# Swapping side chains on a minibinder for a PRC-barrel protein

The surface this binder covered was a patch of beta strands, bordered by a short helix and by loops that offered an exposed tryptophan. It belonged to a PRC-barrel domain-containing protein from Bacillales.

Target sequence: MRTFSLLKGLPVFELKTGNKAGDICDLSISGTGKVQGLLLRKGALLKKTYIINIEDVASFGWDGVMIEDTSVLQAIPKHEDYTCETHNRLTGKMIMSREGERLGLLEDVYFKEELGTIVGYEMSDGFFSDVLEGKRVIKTDDPPAIGKDAIIVNVK

Starting minibinder, 74 residues: SIADLSPDELKEALRDYKRWRDSGGSSGGISSAARRVISLRLTDEELAALEEAVENRQPDKVAELNFAAMERNQ

Here is the predicted structure of the unmutated complex.
Amino acid sequence: MRTFSLLKGLPVFELKTGNKAGDICDLSISGTGKVQGLLLRKGALLKKTYIINIEDVASFGWDGVMIEDTSVLQAIPKHEDYTCETHNRLTGKMIMSREGERLGLLEDVYFKEELGTIVGYEMSDGFFSDVLEGKRVIKTDDPPAIGKDAIIVNVK
Amino acid sequence: SIADLSPDELKEALRDYKRWRDSGGSSGGISSAARRVISLRLTDEELAALEEAVENRQPDKVAELNFAAMERNQ
């Protein structure tokens, strides 16, 4: 499994050339809680954002993400569901149970690399950083309902 | 949570944590990253598994260990 926080800012390299394709800036996430792809910024002065579908990632490394070549870079879909930080932002969004209990504010997502399945959420309770990193996590086996105002999860 | 630490930050945090633990917790001025490791309340087995995952450059194992420790502690 991986987190958005670990991937944010990682370089993307092409296996065929050894060249750097860009830097990861965000995740694209469906309304059903699946990581569809990685958002990549490429360029020197006027950076352009591309999407790499999760299935087109060759490997997830600690120091970088590998793709075969730049042929897997696609234009961002005109209708993009959610991202962690850029558009339709999920970070800081309220997480609620199906029973209407506020569980916390989203801090990070845990997902499996193979299909982008979100398996967990990391949450905070409020506006202060936890000095001892006492943030909470919830495990998810069911798809969430992600909307404009909240993330609805089924807690075990 | 240690899930956002770089490899170098995590290696240093683990080294600092072990020094702190071996001194009986009396060393002053521990790093923020080492405090994150302390907050996980790792067992000796979990610490060894985390050190191995870092040494073998297995960020998936690090994420799994962090999540499991956080879930256990709540």
């Amino acid at each position: 499994m991986r987190t958005f926080s670990l991937l944010k800012g990682l370089p993307v390299f092409e296996l065929k050339t050894g060249n750097k394709a860009g830097d990861i800036c965000d995740l694209s996430i469906s309304g059903t809680g699946k990581v569809q792809g990685l958002l990549l910024r490429k360029g020197a002065l006027l950076k352009k954002t591309y999407i790499i579908n999760i299935e087109d990632v060759a490997s997830f490394g600690w120091d970088g993400v590998m793709i075969e070549d730049t042929s897997v870079l696609q234009a961002i879909p005109k209708h993009e569901d959610y991202t962690c930080e850029t558009h339709n932002r999920l970070t800081g969004k309220m997480i609620m149970s199906r029973e209407g209990e506020r569980l916390g504010l989203l801090e990070d997502v845990y997902f499996k690399e193979e299909l982008g399945t979100i398996v967990g959420y990391e949450m905070s309770d409020g506006f202060f950083s936890d000095v001892l990193e006492g943030k909470r996590v919830i495990k998810t086996d069911d798809p969430p309902a992600i909307g404009k105002d909240a993330i609805i999860v089924n807690v075990k | 949570s240690i899930a956002d630490l770089s490899p170098d930050e995590l290696k240093e945090a683990l080294r600092d944590y072990k020094r702190w633990r071996d001194s009986g917790g009396s060393s002053g001025g521990i790093s923020s990253a080492a405090r994150r490791v302390i907050s996980l309340r790792l067992t000796d087995e979990e610490l060894a598994a985390l050190e191995e995952a870092v040494e073998n450059r297995q960020p998936d194992k690090v994420a799994e260990l962090n999540f499991a420790a956080m879930e256990r502690n709540q």

Every verdict on binding came from a prediction of the interface, and the structures were likewise computed, not measured.

At the outset, the binder's fourth helix lay across target residues M1, Y110 and V137, while binder residues P7, L10, V54, P59 and V62 gathered around the target's W62. A script chose the swaps. Each mutant was built on, and compared with, the best design so far, called the current lead.

## D60→F

The first mutant, D60→F, was a poorer predicted binder. The aspartate in helix 4 had only grazed the target's M1, R2 and E113, yet with phenylalanine there the binder could not be placed reliably.

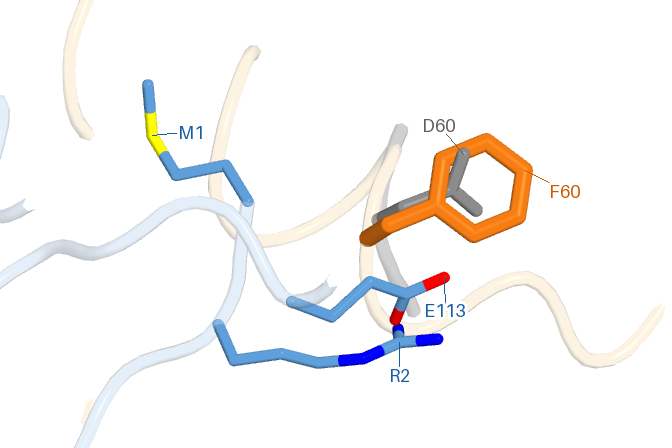
D60→F, with the old side chain in gray, the new one in orange, and target residues M1, R2 and E113 in blue. Each close-up shows one of several predicted models, with close polar atoms joined by dashes; the text goes by what most predictions agree on, which may be fewer bonds.

## D60→V

Predicted affinity also decreased with D60→V, and the binding mode was again uncertain. Since both a small and a large hydrophobic group fell short, the aspartate's negative charge may have been useful near the target's R2.

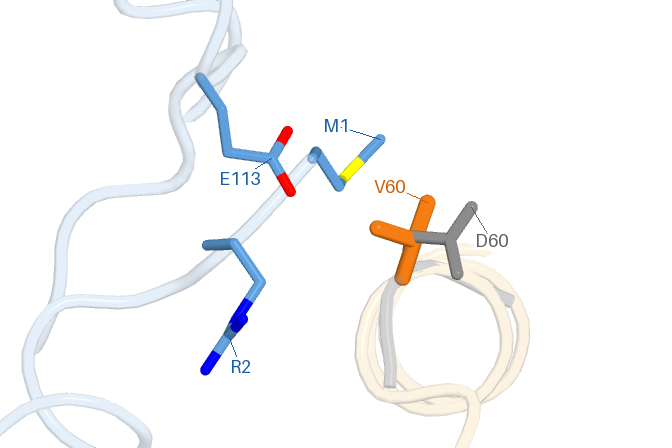
D60→V beside target residues M1, R2 and E113.

## M70→D

M70→D was computed to be strongly unfavorable. This helix 4 methionine had rested against the target's E122, K135 and V137, and the mutant gave no dependable complex. Aspartate probably covered the valine poorly while bringing a like charge toward the glutamate.

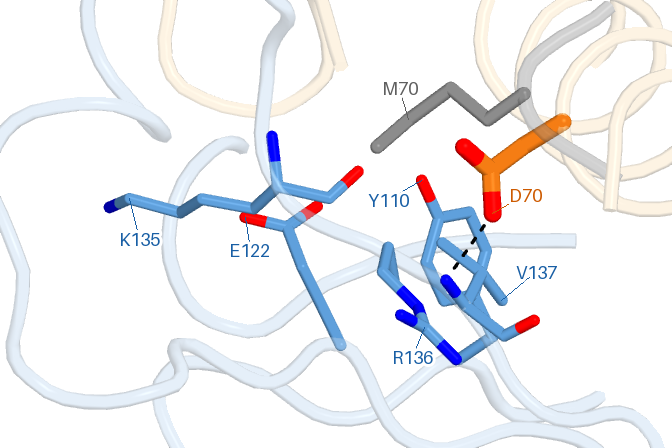
M70→D among target residues Y110, E122, K135 and V137.

## S39→R

S39→R, in helix 2, left predicted affinity essentially unchanged. Serine had brushed the target's E133, whereas arginine reached far enough to hydrogen bond with the backbone of target V131. Binder R57 also settled against target W62. The extra contacts brought no clear gain, and the swap was not kept.

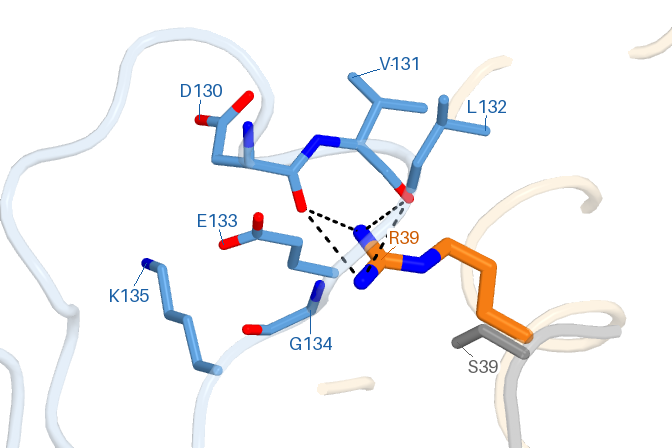
S39→R near target residues V131, L132 and E133.

## R36→S and D60→K

Combining R36→S with D60→K produced a much poorer predicted binder, with no reliable placement. Binder R36, in helix 2, had made only glancing contact with target E133. Lysine at binder position 60 may have been repelled by target R2, although neither swap was tested alone.

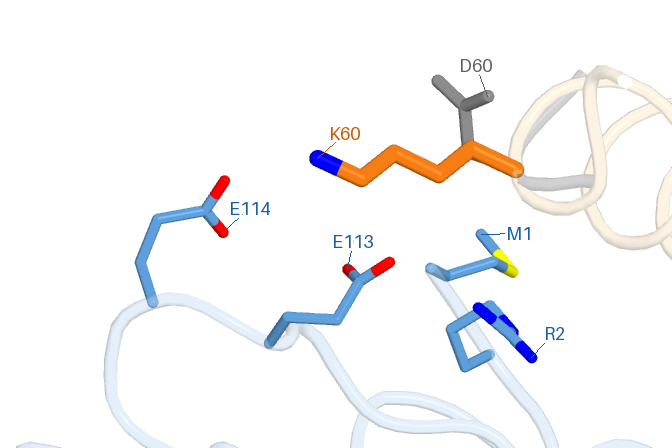
D60→K with target residues M1, R2, E113 and E114.

## F67→Y and E71→D

Predicted affinity decreased sharply with F67→Y and E71→D, both in helix 4. Binder F67 had nestled among the target's Y110, G120, V137 and K139, while E71 only skimmed the last two. An added hydroxyl may have been hard to bury there, but the complex was too uncertain to show this, and the shorter acid could share the blame.

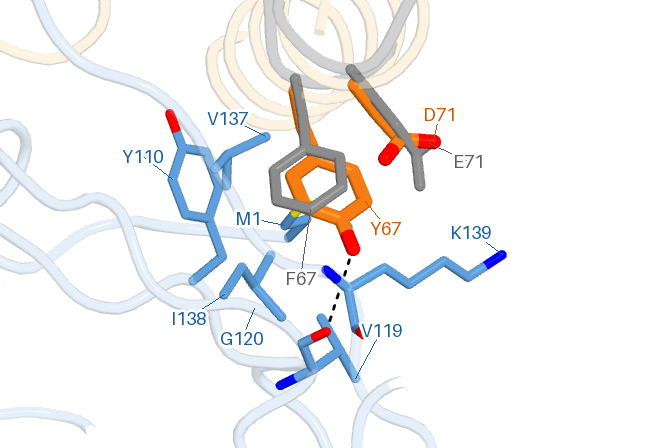
F67→Y and E71→D with target residues Y110, G120, V137 and K139.

## N66→E and E71→D

Pairing N66→E with E71→D was computed to be unfavorable. In helix 4, binder N66 had hydrogen bonded to target Y110, which glutamate hardly reached, and position 71 stayed peripheral. Binder F67 gained contact with target M1, but binder S1, A3 and V54 lost their respective links to target E122, Y110 and W62. The missing hydrogen bond to the tyrosine plausibly contributed.

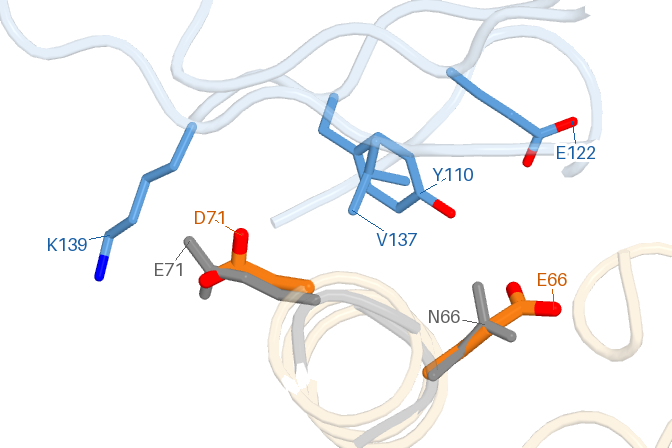
N66→E and E71→D facing target residues Y110, E122, V137 and K139.

## L5→N

The L5→N mutant was a poorer predicted binder. Leucine, in the binder's opening loop, had lightly touched the target's L6 and W62. Asparagine held no lasting contact, and binder A3 came away from target Y110, suggesting that the leucine helped position the loop.

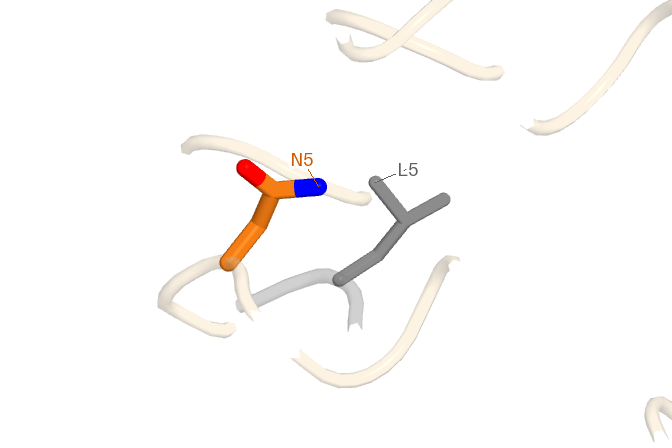
L5→N, with no target residue close enough to be drawn.

## L10→M and M70→F

Together, L10→M and M70→F caused a large decrease in predicted affinity, and no trustworthy arrangement emerged. Binder L10, in helix 1, had leaned on target W62, and binder M70 on the patch around target V137. Both replacements were hydrophobic, so shape was a likelier problem than polarity at one or both sites.

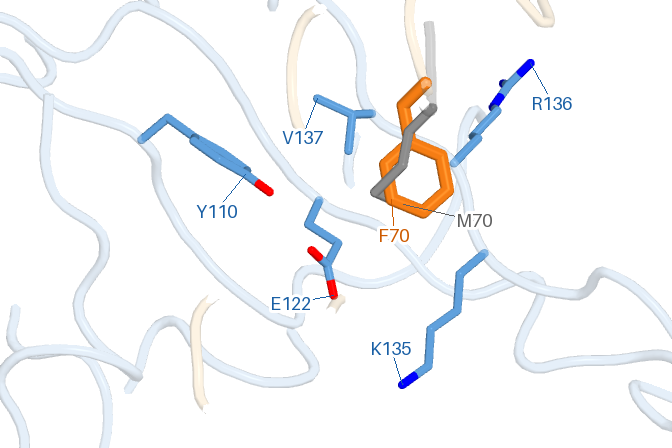
M70→F with target residues Y110, E122, K135 and V137.

## A3→F

A3→F was computed to be favorable, and this mutant became the current lead. Alanine in the opening loop had touched target Y110, while the larger ring spread over the target's T3, S5 and L6. Binder P59 also gained contact with target L6. The added coverage apparently outweighed losing the hydrogen bond from binder S1 to target E122 and the contact from binder D4 to target S5.

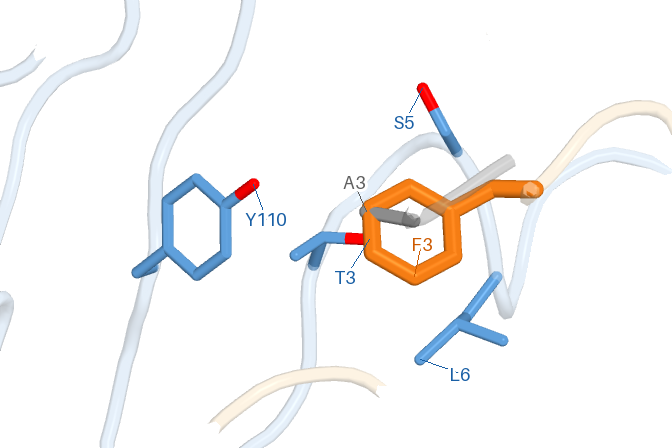
A3→F with target residues T3, S5, L6 and Y110.

## F3→Y and R57→K

The loop swaps F3→Y and R57→K were computed to be roughly neutral and were not kept. Tyrosine preserved the ring's contacts and added packing and a hydrogen bond with target Y110. Lysine lay against target W62, giving up arginine's salt bridge to target D63. Binder P59 gained target R2, but binder L10, N66 and M70 lost their respective interactions with target W62, Y110 and K135. Gains and losses may have cancelled.

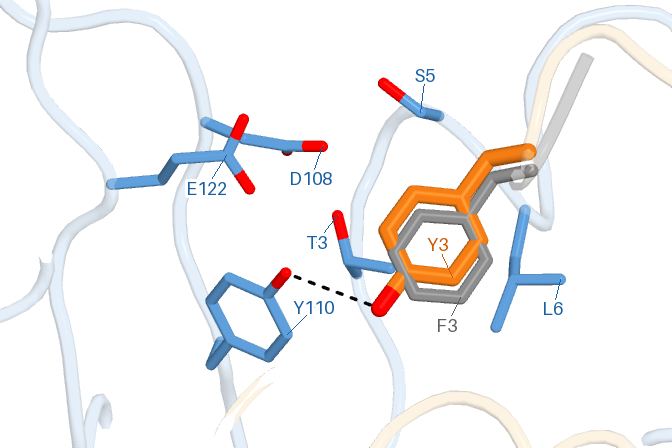
F3→Y with target residues T3, S5, L6 and Y110.

## Q58→A

Predicted affinity held steady with Q58→A, so the current lead stayed. Glutamine and alanine alike sat at the fringe of target W62, suggesting that this loop side chain had little contact to lose.

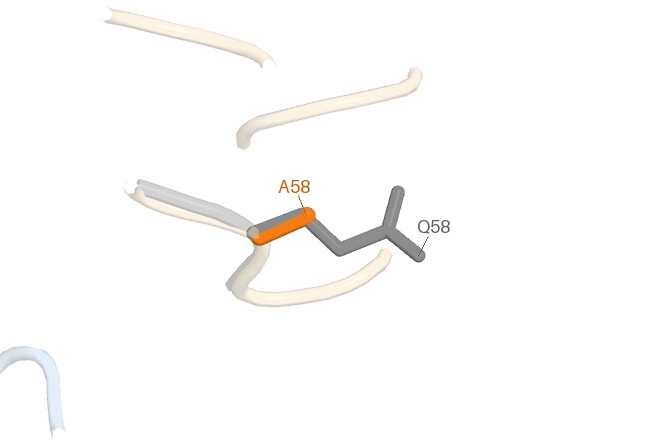
Q58→A, with no target residue near enough to appear.

## Q58→R and M70→L

Q58→R with M70→L made a better predicted binder, and both were carried forward. Arginine remained marginal to target W62. Leucine kept methionine's contacts with target E122 and V137, though not K135, and binder F67 now also reached target I138. A branched side chain may have seated helix 4 better, but the two swaps' effects could not be separated.

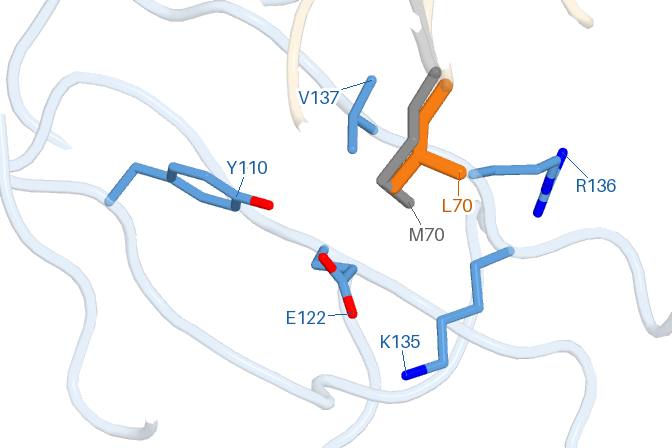
M70→L among target residues Y110, E122, K135 and V137.

## P7→I and V62→Y

The mutant carrying P7→I in helix 1 and V62→Y in helix 4 was a far poorer predicted binder. Both positions still met target W62, and binder R57 and P59 gained contact with target W62 and R2, respectively. The contacts did not explain the drop.

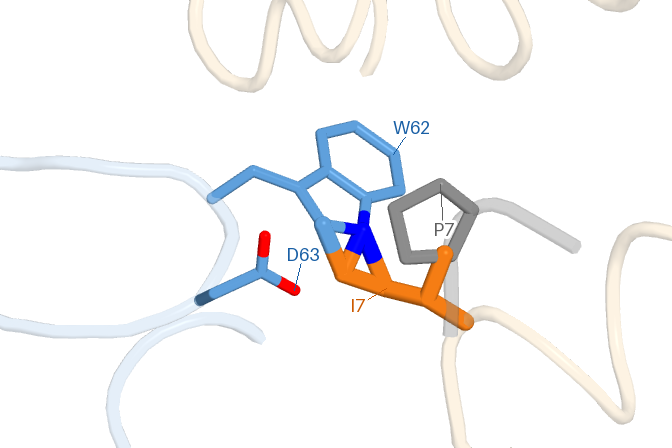
P7→I beside target residues W62 and D63.

## E12→A and L47→I

E12→A and L47→I made little difference to predicted affinity and were left behind. These positions, in helices 1 and 3, had no persistent target contact before or after. Binder L10 slipped off target W62 without evident cost.

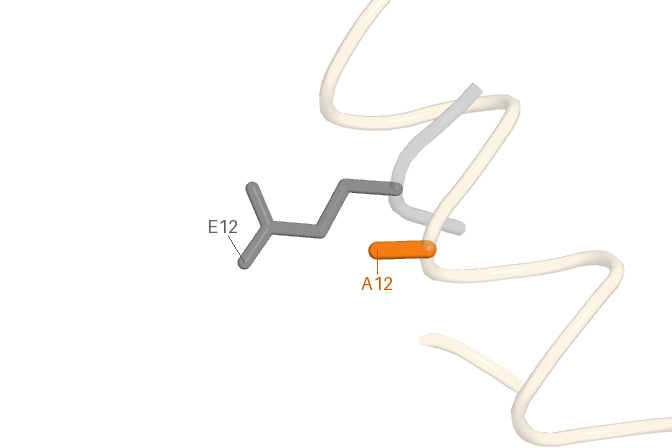
E12→A, with no target residue within drawing distance.

## V54→A and N66→H

Predicted affinity increased with V54→A and N66→H, and both joined the current lead. Alanine in helix 3 largely withdrew from target W62, while histidine preserved the hydrogen bond to target Y110. The backbone of binder L5 gained a hydrogen bond to target W62. That bond may have helped, though neither swap could be credited alone.

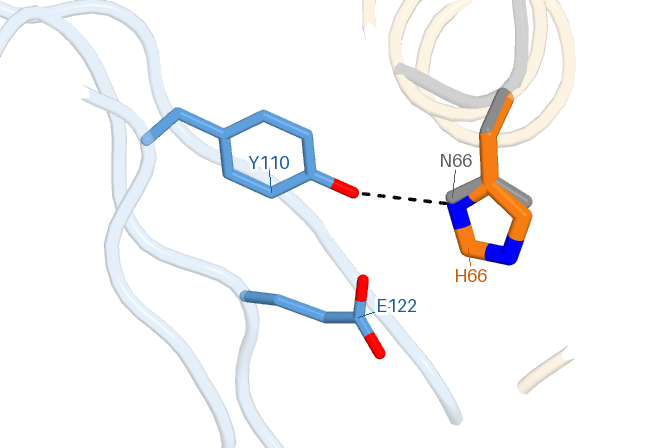
N66→H with target residues Y110 and E122.

## F3→S and S39→R

F3→S with S39→R was computed to be highly unfavorable. In the current lead, binder F3 covered the target's T3, S5, L6 and Y110. Serine merely grazed S5 and L6, and the backbone bond from binder L5 to target W62 disappeared. Arginine stayed at the interface's edge and had been neutral alone in the starting design, so losing the ring was the likelier cause.

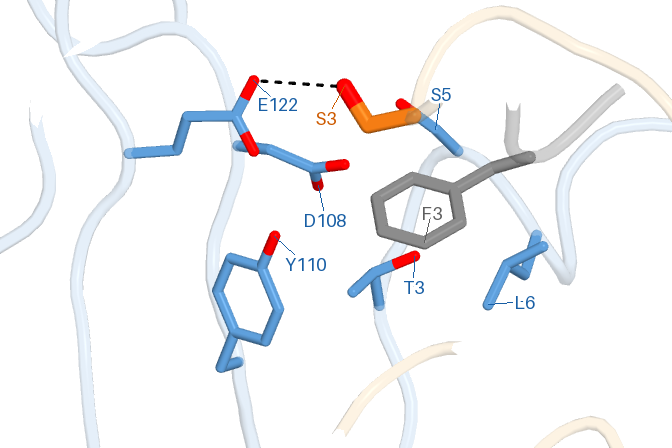
F3→S with target residues T3, S5, L6 and Y110.

## F3→H and A63→F

With F3→H and A63→F, predicted affinity decreased steeply and the binder's position became uncertain. Histidine put a more polar ring where phenylalanine had covered target L6, while the bulky replacement in helix 4 may have crowded target M1, which alanine had touched. Either could have been responsible.

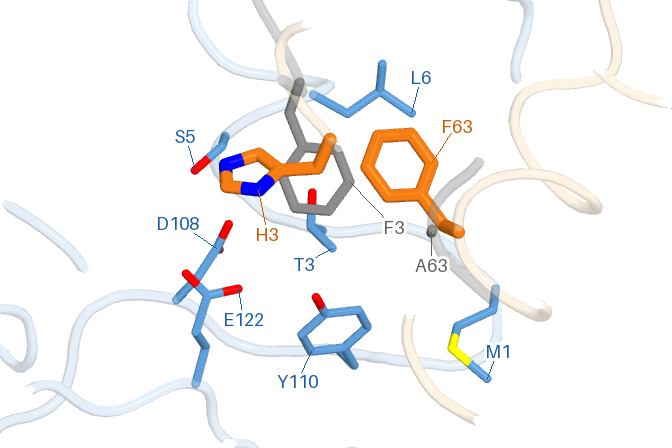
F3→H and A63→F with target residues M1, T3, S5, L6 and Y110.

## F3→L and E71→R

F3→L plus E71→R gave a much poorer predicted binder. Leucine retained target T3, L6 and Y110 but missed S5. Binder E71 had by now formed a salt bridge with target K139, and arginine, though it lay against target V137 and K139, put two positive charges close together. Binder H66 gained a hydrogen bond to target E122, while binder L5 lost its bond to target W62. Repulsion and reduced coverage may both have mattered.

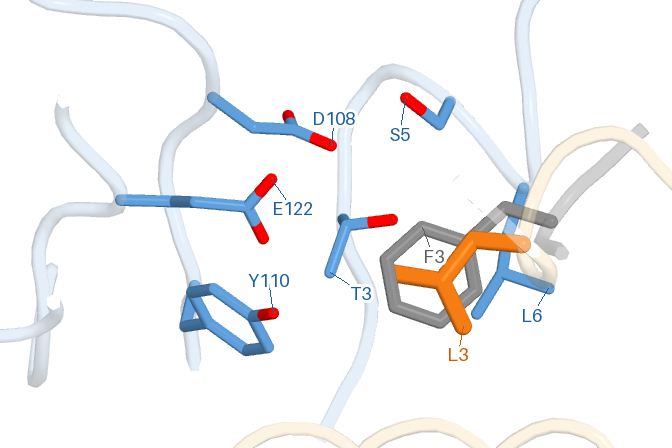
F3→L with target residues T3, S5, L6 and Y110.

## The design with A3→F, V54→A, Q58→R, N66→H and M70→L

The best design overall carried these five swaps. It was a far better predicted binder than the starting sequence, and its interface was modelled with confidence.

Final sequence: SIFDLSPDELKEALRDYKRWRDSGGSSGGISSAARRVISLRLTDEELAALEEAAENRRPDKVAELHFAALERNQ

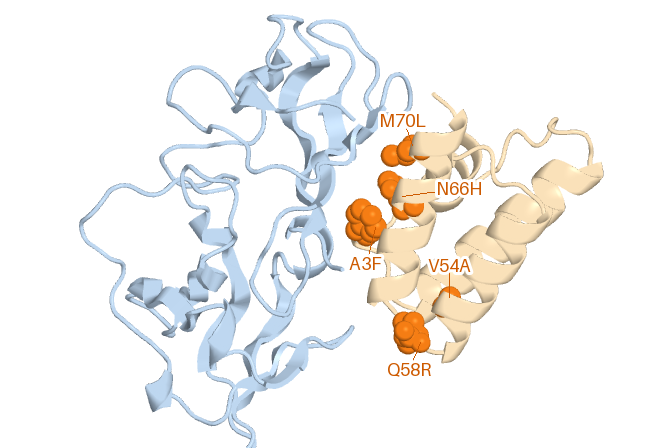
The final complex, with the target in pale blue, the binder in pale orange, and side chains that differ from the start as orange spheres.

## What this target wanted from a binder

The predictions favored a large aromatic ring at binder position 3, covering the target's T3, S5, L6 and Y110. Phenylalanine there was the only improvement isolated by a single swap. Tyrosine was tolerated in a double mutant, whereas pairs containing serine, histidine or leucine fared much worse.

Along helix 4, the preferred binder had H66 hydrogen bonding to target Y110, hydrophobic F67 and L70 around target V137, and acidic E71 opposite target K139. Binder A63 and E64 rested on target M1, and Q74, beyond the helix, bonded to the backbone of target V137. The target's W62 was enclosed by the compact nonpolar side chains of binder P7, L10, P59 and V62 and held by the backbone of L5, while binder R57 paired with target D63.

The predictions argued against replacing the binder's D60 with a hydrophobic residue, its L5 with asparagine, or position 70 with an acid. More tentatively, because the evidence came from paired swaps, they discouraged extra bulk at binder positions 7, 62, 63 and 70, a hydroxyl on the ring at 67, and positive charge at 60 or 71.